The target is a bacterial addiction module toxin of the HicA family.

Target sequence: MPKLPHLSGAAVVKALEKLGFVKVRQSGSHVIMRRGSKGCVVPMHGEVKVGTLAGLLRQADISPDEFIAVL

Starting antibody Fv, numbered sequentially along each chain: VH: QVQLVQSGAEVKKPGASVKVSCKASGYTFTSHAINWMRQAPGQGLEWMGWINPKGGYAKYADKFQGRVTFTLDTSISTAYMELSRLRSDDTAVYYCARAGRGTISLDYWGQGTLVTVSS VL: DVVMTQSPLSLPVTLGQPASISCRSSQSLVDRFGDTDLHWYLQKPGQSPQLLIYKVSNRASGVPDRFSGSGSGTDFTLKISRVEAEDVGVYYCMQTFSRLYTFGQGTKLEIK

In silico complex, binder last:
């Protein structure tokens, strides 16, 4: 069982902001988040599937444990 | 007018700890990470790590992992750096600097704090 | 760790003449968004460092246009078109591509 919860896109953005990421632009229903050379694209759905969340955290170079620690 | 004001110079003996403060003004403190650097006499700049004031998440350079701790008091817009188990080669000027949002370039720096470690 | 190597380490320059400082990284600094995470700082004598150039070629606020940055991938250059007395100090490149940031060793610019 993955440790990652089911979160809205907005909740994912807020958690990433606590990790030092900033919103740099929005393209349609997606928000691009960056912290220097690291970043990801967050779909702004009411629920982000756990697999999608795991993928965007890998893009951002954030472990599941680091992400869960700021929830 | 963004400003970072650091605490005054310190003289310490080997084995002691030092805590340097960095008070920010002129911007929303929680919007920008604070980086810490040091510069030994006659030497170049060395990055120590950063802390994000919004969530308190910190990243430390490997060399300092286990000896340095970054903390905050957001009520007074102040960041702290504590370095423990001091040695003579920790003698340096310590700087705080604000990271630009998204860019991570260090756009405003404190005036520096000289920490001298001697017997 | 990404190693940043500057040359020259000492740069005496005649007032009014151009100056050029090189910085090399041990790996590409181009991120997956197409930005290049290389920055330049000046530390004037007795002062804190100040940001000059971010992301290779963008001048920070208040930096005169005689300062310019260029480069690609692993090789970067800071140029001063006409050196003034106030440009004296130590110049550092810095990478923020890696999760562990590093500076070059510095280039001391002085008037001869």
């Amino acid at each position: 069982m993955p440790k990652l919860p089911h979160l809205s896109g907005a909740a994912v953005v807020k958690a990433l902001e606590k990790l030092g990421f900033v919103k740099v632009r929005q393209s349609g229903s997606h928000v691009i988040m960056r912290r220097g050379s690291k970043g990801c694209v967050v779909p702004m759905h009411g629920e982000v599937k756990v697999g999608t969340l795991a993928g965007l955290l890998r893009q951002a170079d954030i472990s599941p444990d680091e992400f869960i620690a700021v929830l | 007018q963004v400003q970072l004001v650091q605490s005054g110079a310190e003289v310490k003996k080997p084995g002691a700890s030092v805590k340097v403060s960095c008070k920010a003004s002129g911007y929303t403190f929680t919007s920008h990470a604070i980086n810490w650097m040091r510069q030994a006499p006659g030497q170049g700049l060395e990055w120590m790590g950063w802390i994000n004031p919004k969530g308190g998440y910190a990243k430390y350079a490997d060399k300092f992992q286990g000896r340095v701790t970054f903390t905050l008091d957001t009520s007074i817009s102040t960041a702290y750096m504590e370095l423990s188990r001091l040695r003579s080669d920790d003698t340096a000027v310590y700087y705080c600097a604000r990271a630009g949002r998204g860019t991570i370039s260090l756009d405003y720096w404190g005036q520096g704090t000289l920490v001298t470690v001697s017997s | 760790d990404v190693v940043m190597t500057q040359s020259p380490l000492s740069l005496p320059v005649t007032l009014g003449q151009p100056a050029s400082i090189s910085c090399r990284s041990s790996q590409s600094l181009v991120d997956r968004f197409g930005d290049t995470d290389l920055h330049w700082y000046l530390q004037k004598p007795g002062q804190s460092p100040q940001l000059l150039i971010y992301k290779v070629s963008n001048r920070a606020s208040g930096v005169p246009d005689r300062f310019s940055g260029s480069g690609s991938g692993t090789d970067f250059t800071l140029k001063i078109s006409r050196v003034e007395a106030e440009d004296v100090g130590v110049y550092y490149c810095m990478q923020t591509f890696s999760r562990l940031y590093t500076f070059g060793q510095g280039t001391k610019l002085e008037i001869k």

All structures and binding effects described here are computed predictions, not measurements.

## Candidate 1

Q: How does heavy Gly55Ser + Tyr57Trp, in CDR-H2, compare with the starting design?

A: Predicted binding is weaker, so the start remains the running best. Heavy Gly55 originally grazes target Lys18, while heavy Tyr57 rests against target Leu19 and Glu66, hydrogen bonding to the latter. Both replacements add bulk, but without a reliable model of the complex, neither can be singled out.

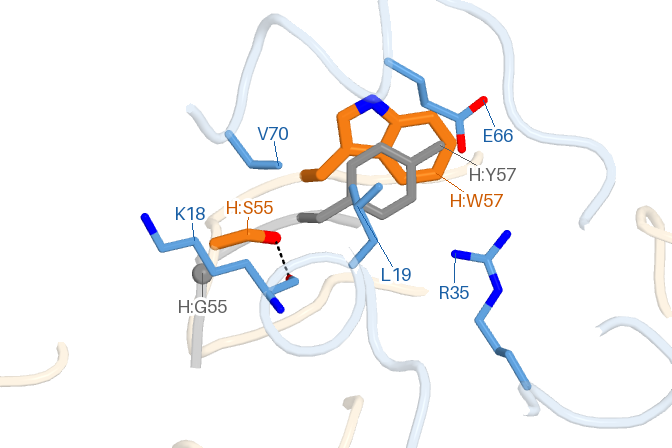
Heavy Gly55Ser + Tyr57Trp is shown with old side chains in gray, new ones in orange, and target residues including Lys18, Leu19 and Glu66 in blue. Throughout, dashed lines are the polar contacts of just the one model drawn; the discussion ignores those that don't recur across predictions.

## Candidate 2

Q: What happens with heavy Tyr57His + light Asp35Leu?

A: This pair is predicted to bind worse. Histidine offers target Leu19 a smaller ring, and leucine cannot keep the CDR-L1 salt bridge between light Asp35 and target Arg34. Either could matter, though the new contacts are uncertain.

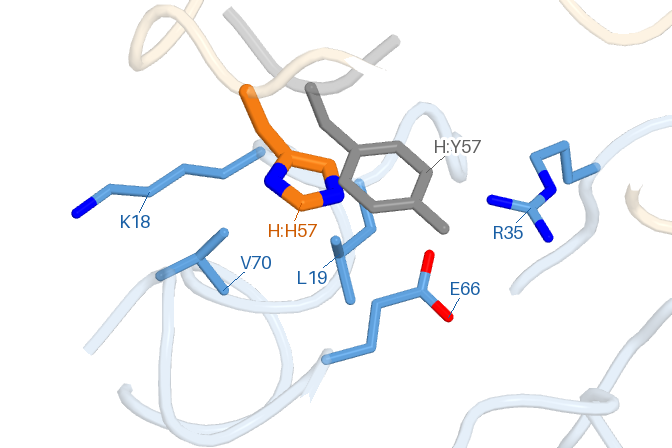
Heavy Tyr57His appears with target Leu19, Glu66 and Val70.

## Candidate 3

Q: What does heavy Gly55Trp do alone?

A: It weakens predicted binding. Glycine takes little room beside target Lys18 and permits backbone angles that other residues resist. Tryptophan may crowd or strain the loop, although no dependable pose confirms this.

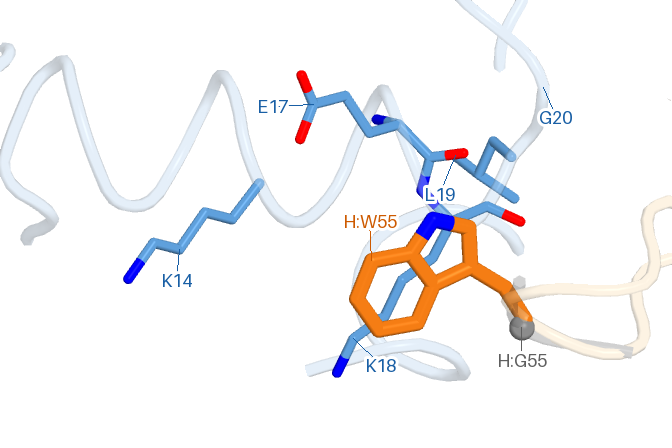
Heavy Gly55Trp is overlaid on the earlier pose, with target Glu17, Lys18 and Leu19.

## Candidate 4

Q: How does heavy Tyr57Ser + light Arg32Leu fare?

A: Predicted binding is weaker. Serine removes the ring lying against target Leu19, and leucine lacks the polar side chain of light Arg32, a CDR-L1 residue that hydrogen bonds to the backbone of target Gly39. The variant's placement is unclear, and the two effects cannot be separated.

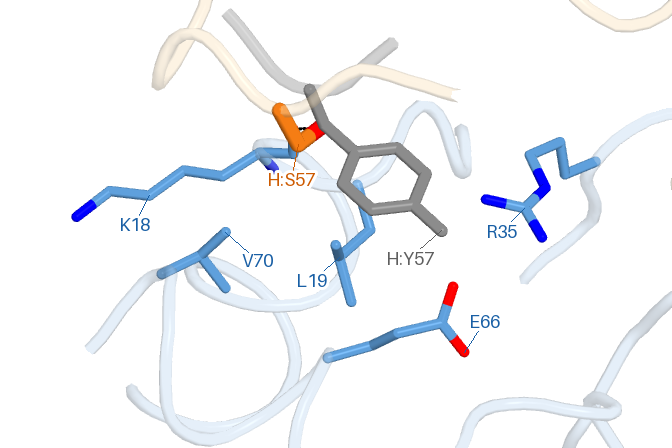
Heavy Tyr57Ser is drawn with target Leu19, Glu66 and Val70.

## Candidate 5

Q: What follows from heavy Asn52Glu + light Arg32Leu?

A: The candidate is predicted to bind worse. Heavy Asn52, in CDR-H2, hydrogen bonds to the backbone of target Glu17 and Lys18. Glutamate lacks its amide donor and might be repelled by target Glu17. The bond to target Gly39 is also at risk, and the modelled complex is too uncertain to apportion blame.

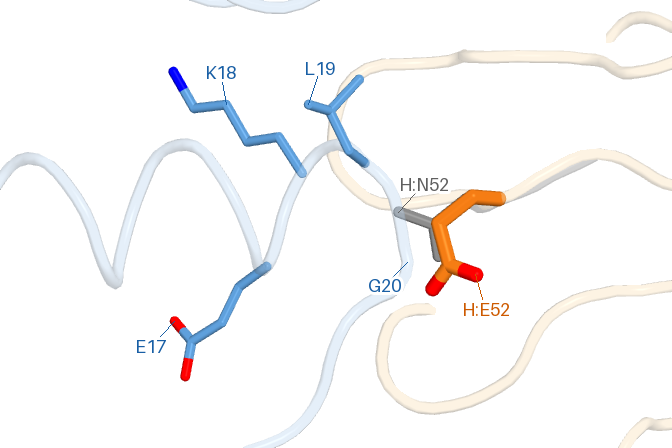
Heavy Asn52Glu is placed on the earlier pose, with target Glu17 and Lys18.

## Candidate 6

Q: What is the effect of light Thr96Leu, in CDR-L3?

A: Weaker binding is predicted. The threonine only brushes target Ser37, so lost contact explains little. The larger leucine may fit poorly, but its position cannot be modelled reliably.

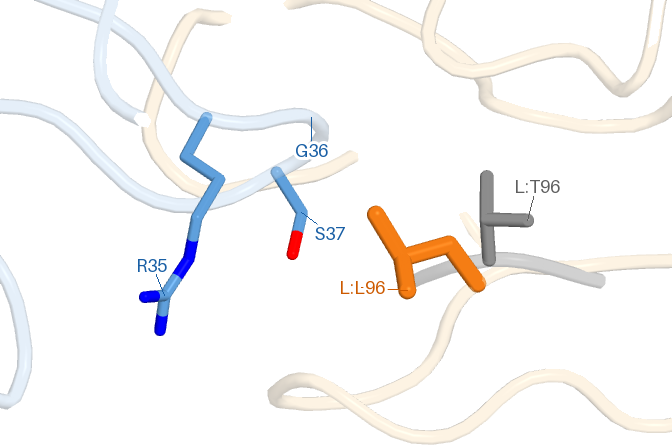
Light Thr96Leu is overlaid on the earlier pose, with target Arg35, Gly36 and Ser37.

## Candidate 7

Q: How does heavy Lys54Arg + Arg101Ile compare?

A: It is predicted to bind worse. In the running best, heavy Lys54 of CDR-H2 leans on target Glu17, and heavy Arg101 of CDR-H3 on target Val22. Arginine keeps the charge and isoleucine could suit valine, so these contacts do not explain the result, and no trustworthy new pose emerges.

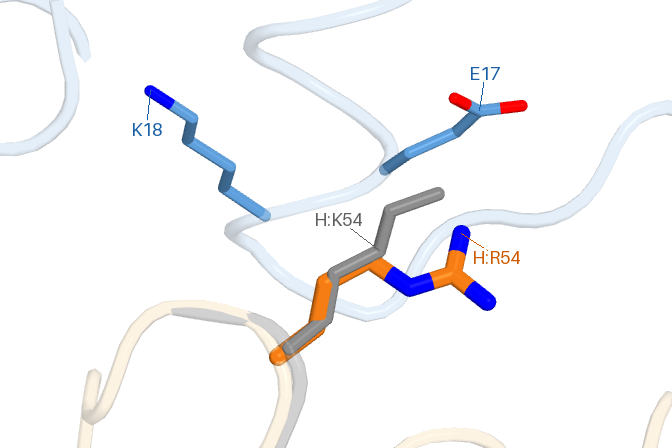
Heavy Lys54Arg appears with target Glu17 and Lys18.

## Candidate 8

Q: What about heavy Gly55Lys + light Asp37Glu?

A: Predicted binding is weaker. Lysine adds a positive charge near target Lys18, while glutamate lengthens a CDR-L1 side chain already touching target Ser37. Repulsion or crowding is plausible, but the bound arrangement is unresolved.

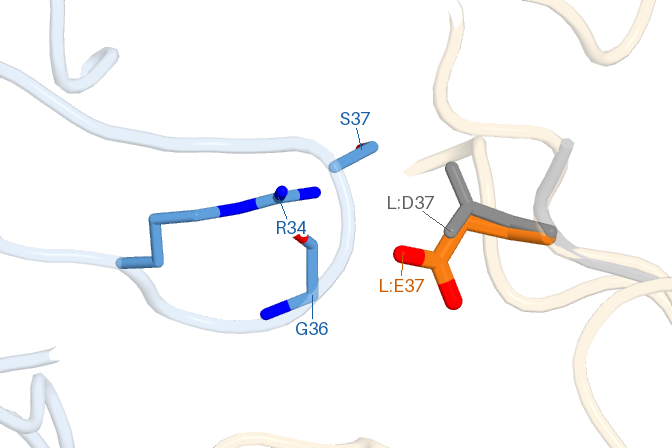
Light Asp37Glu is set on the earlier pose, with target Arg34, Gly36 and Ser37.

## Candidate 9

Q: How does light Phe33Leu, in CDR-L1, fare?

A: The variant is predicted to bind worse. The phenylalanine lies against target Arg34 and Gly39. A flat ring probably covers an arginine and a glycine better than branched leucine does, though the leucine's own contacts remain unknown.

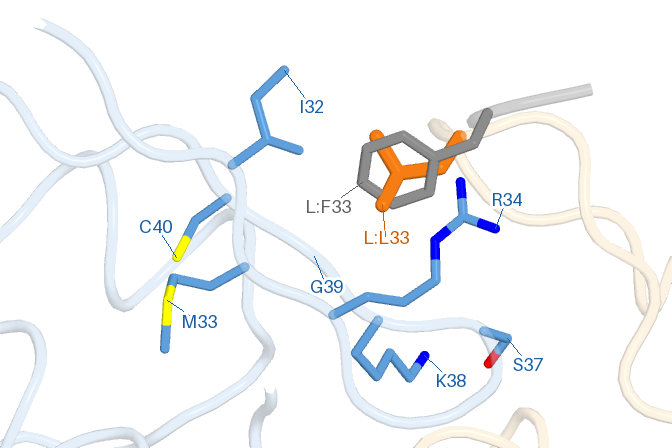
Light Phe33Leu is drawn with target Arg34, Lys38 and Gly39.

## Candidate 10

Q: What does heavy Tyr57Asn + Gly102Asp do?

A: It weakens predicted binding, leaving the start as the running best. Asparagine gives up the ring against target Leu19. Heavy Gly102, in CDR-H3, shares a backbone hydrogen bond with target Gly36, and a charge there may be costly to bury. Without a credible pose, both explanations are tentative.

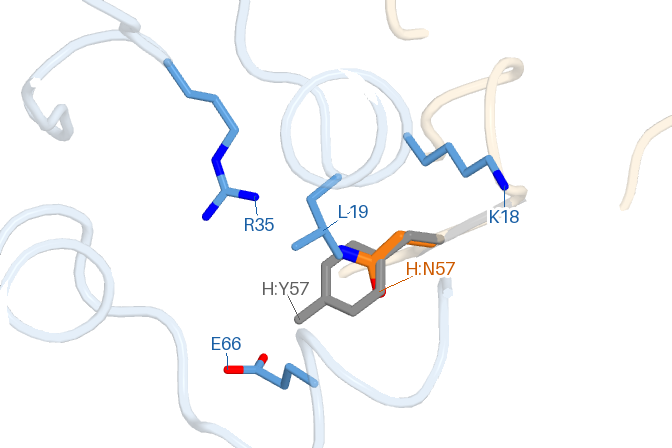
Heavy Tyr57Asn is overlaid on the earlier pose, with target Leu19 and Glu66.

## Candidate 11

Q: What happens with heavy Lys54Asn + Gly102Leu?

A: Predicted binding is much stronger, and this becomes the running best. Heavy Leu102 keeps the backbone bond to target Gly36 and adds packing against target Val22, while heavy Asn54 only skims target Glu17 and Lys18. Covering the nonpolar valine may explain the gain, but neither substitution is tested alone.

Elsewhere, light Asp37 gains hydrogen bonds to target Ser37, and light Tyr101 bonds to target Arg35. Light Lys55 no longer sits near the like-charged target Arg34, while light Arg32 and Phe97 lose their hydrogen bonds to the target.

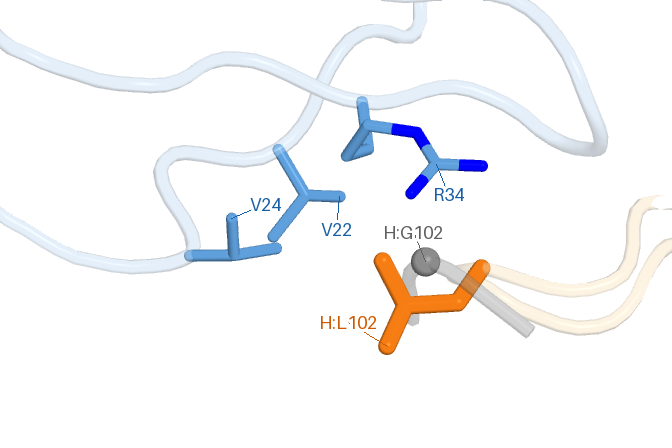
Heavy Gly102Leu appears with target Val22, Val24 and Arg34.

## Candidate 12

Q: What is the effect of light Asp37His?

A: It is predicted to bind far better and is carried forward. Histidine still nestles against target Gly36 and Ser37, without the aspartate's hydrogen bonds. Light Arg32 and Phe97 regain their bonds to target Gly39 and Ser37, respectively, while heavy Leu102 loses its backbone bond and heavy Ile104 leaves target Arg35. A largely neutral ring may suit this target loop better than a carboxylate, which is costly to strip of water.

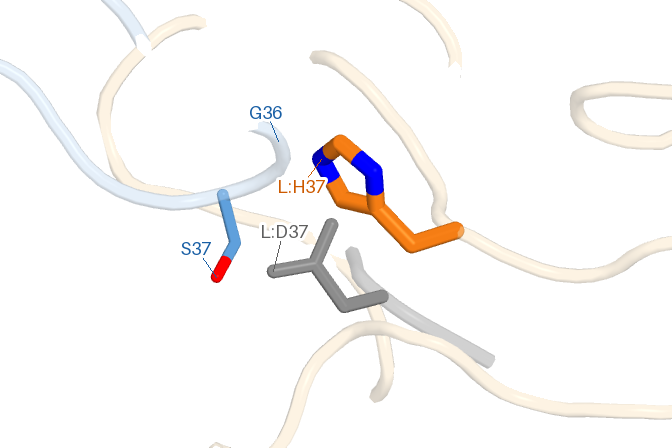
Light Asp37His is drawn with target Gly36 and Ser37.

## Candidate 13

Q: How does light Asp31Ser, in CDR-L1, compare?

A: Predicted binding is essentially unchanged, and the running best keeps its aspartate. Serine still touches target Ser37 but forfeits the salt bridge to target Arg34. New packing of heavy Ile104 against target Gly36, and of light Arg99 against target Asp61, may compensate.

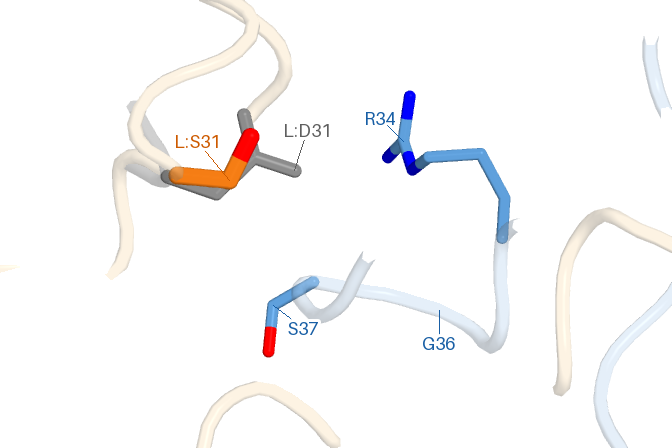
Light Asp31Ser appears with target Arg34, Gly36 and Ser37.

## Candidate 14

Q: What follows from heavy Trp50Tyr + light Arg99His?

A: Far weaker binding is predicted, so the pair is dropped. In CDR-H2, tyrosine trades the tryptophan's packing against target Arg35 for a hydrogen bond. In CDR-L3, light Arg99 forms salt bridges with target Asp61 and Glu66 and bonds to the former's backbone, whereas histidine holds no lasting contact. Either loss may outweigh the gains elsewhere, which include a salt bridge from heavy Lys59 to target Glu66.

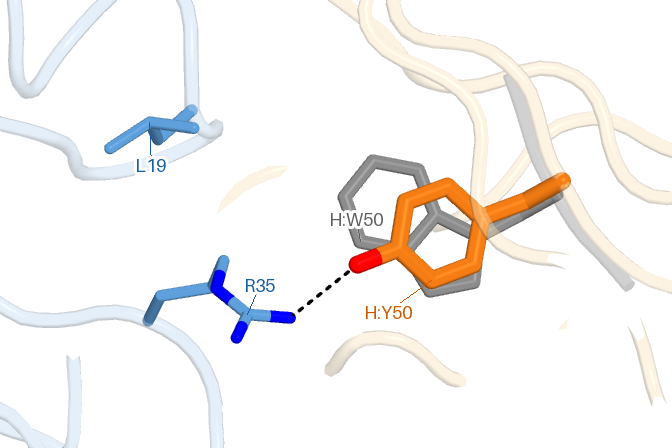
Heavy Trp50Tyr is shown with target Leu19 and Arg35.

## Candidate 15

Q: What does heavy Asn54Glu do?

A: It is predicted to bind worse and is not kept. Where neutral asparagine makes glancing contact, glutamate puts a negative charge near target Glu17. Repulsion is the likely cause, despite added contact between heavy Ile104 and target Gly36.

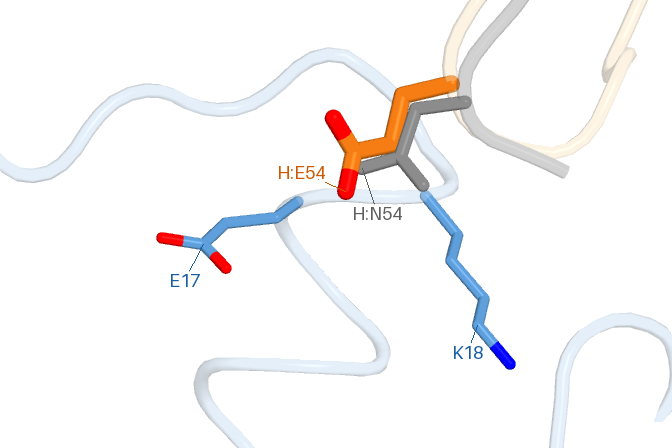
Heavy Asn54Glu appears with target Glu17 and Lys18.

## Candidate 16

Q: How does heavy Tyr57Phe + Thr103Ser fare?

A: Predicted binding is stronger, and both substitutions are kept. Phenylalanine loses the hydrogen bond to target Glu66 but rests against that residue, while retaining contact with target Leu19 and Val70. Heavy Lys59 gains a salt bridge to target Glu66, and heavy Ile104 settles against target Arg35 and Gly36. The ring thus seems more important than the hydroxyl. Neither threonine nor serine at heavy 103, in CDR-H3, steadily contacts the target, though an indirect contribution is possible.

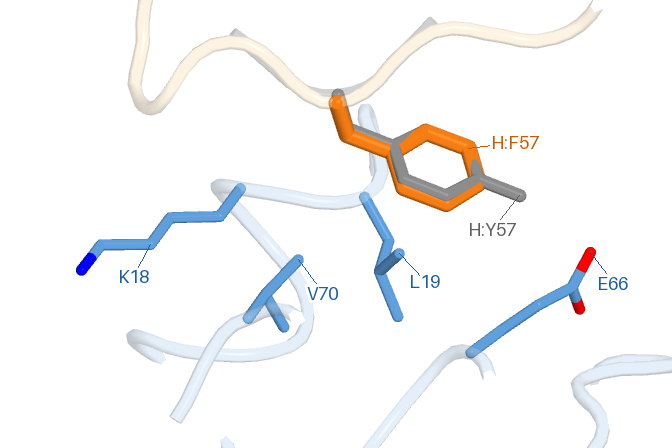
Heavy Tyr57Phe is drawn with target Leu19, Glu66 and Val70.

## The resulting design

Candidate 16 is the overall best and is predicted to bind far better than the start. It carries heavy Lys54Asn + Tyr57Phe + Gly102Leu + Thr103Ser and light Asp37His.

Final sequence: VH: QVQLVQSGAEVKKPGASVKVSCKASGYTFTSHAINWMRQAPGQGLEWMGWINPNGGFAKYADKFQGRVTFTLDTSISTAYMELSRLRSDDTAVYYCARAGRLSISLDYWGQGTLVTVSS VL: DVVMTQSPLSLPVTLGQPASISCRSSQSLVDRFGDTHLHWYLQKPGQSPQLLIYKVSNRASGVPDRFSGSGSGTDFTLKISRVEAEDVGVYYCMQTFSRLYTFGQGTKLEIK

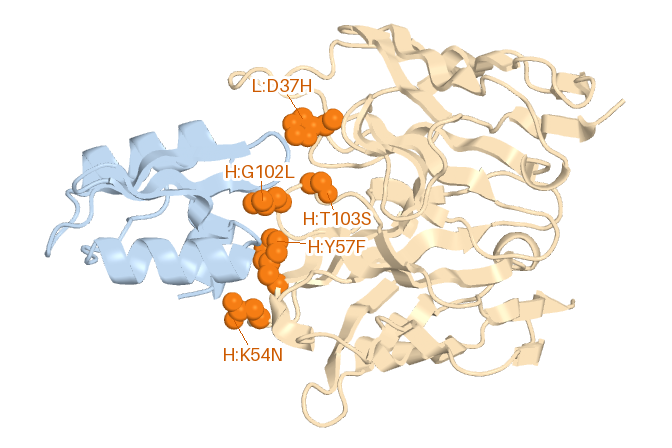
The whole final complex shows the target in pale blue and the binder in pale orange, with side chains that differ from the start as orange spheres.

On the heavy chain, the predictions favor nonpolar packing: Phe57 against the target's helical Leu19 and Val70, Leu102 against its strand residues Val22 and Val24, and Trp50 against its Arg35. They also favor neutral amides at heavy 52 and 54, beside target Glu17. Most of this evidence comes from paired substitutions.

On the light chain, single substitutions support rings: His37 against target Gly36 and Ser37, and Phe33 against target Arg34 and Gly39. In the favored design, light Asp35 pairs with target Arg34, light Arg32 bonds to the target backbone, and light Arg99 and heavy Lys59 meet target Glu66. The charge of light Asp31 appears dispensable.

The predictions argue against an acid at heavy 54 or light 37, added bulk at heavy 55 or light 96, and leucine at light 33. More tentatively, they disfavor giving up the phenyl ring at heavy 57 or the arginines at light 32 and 99.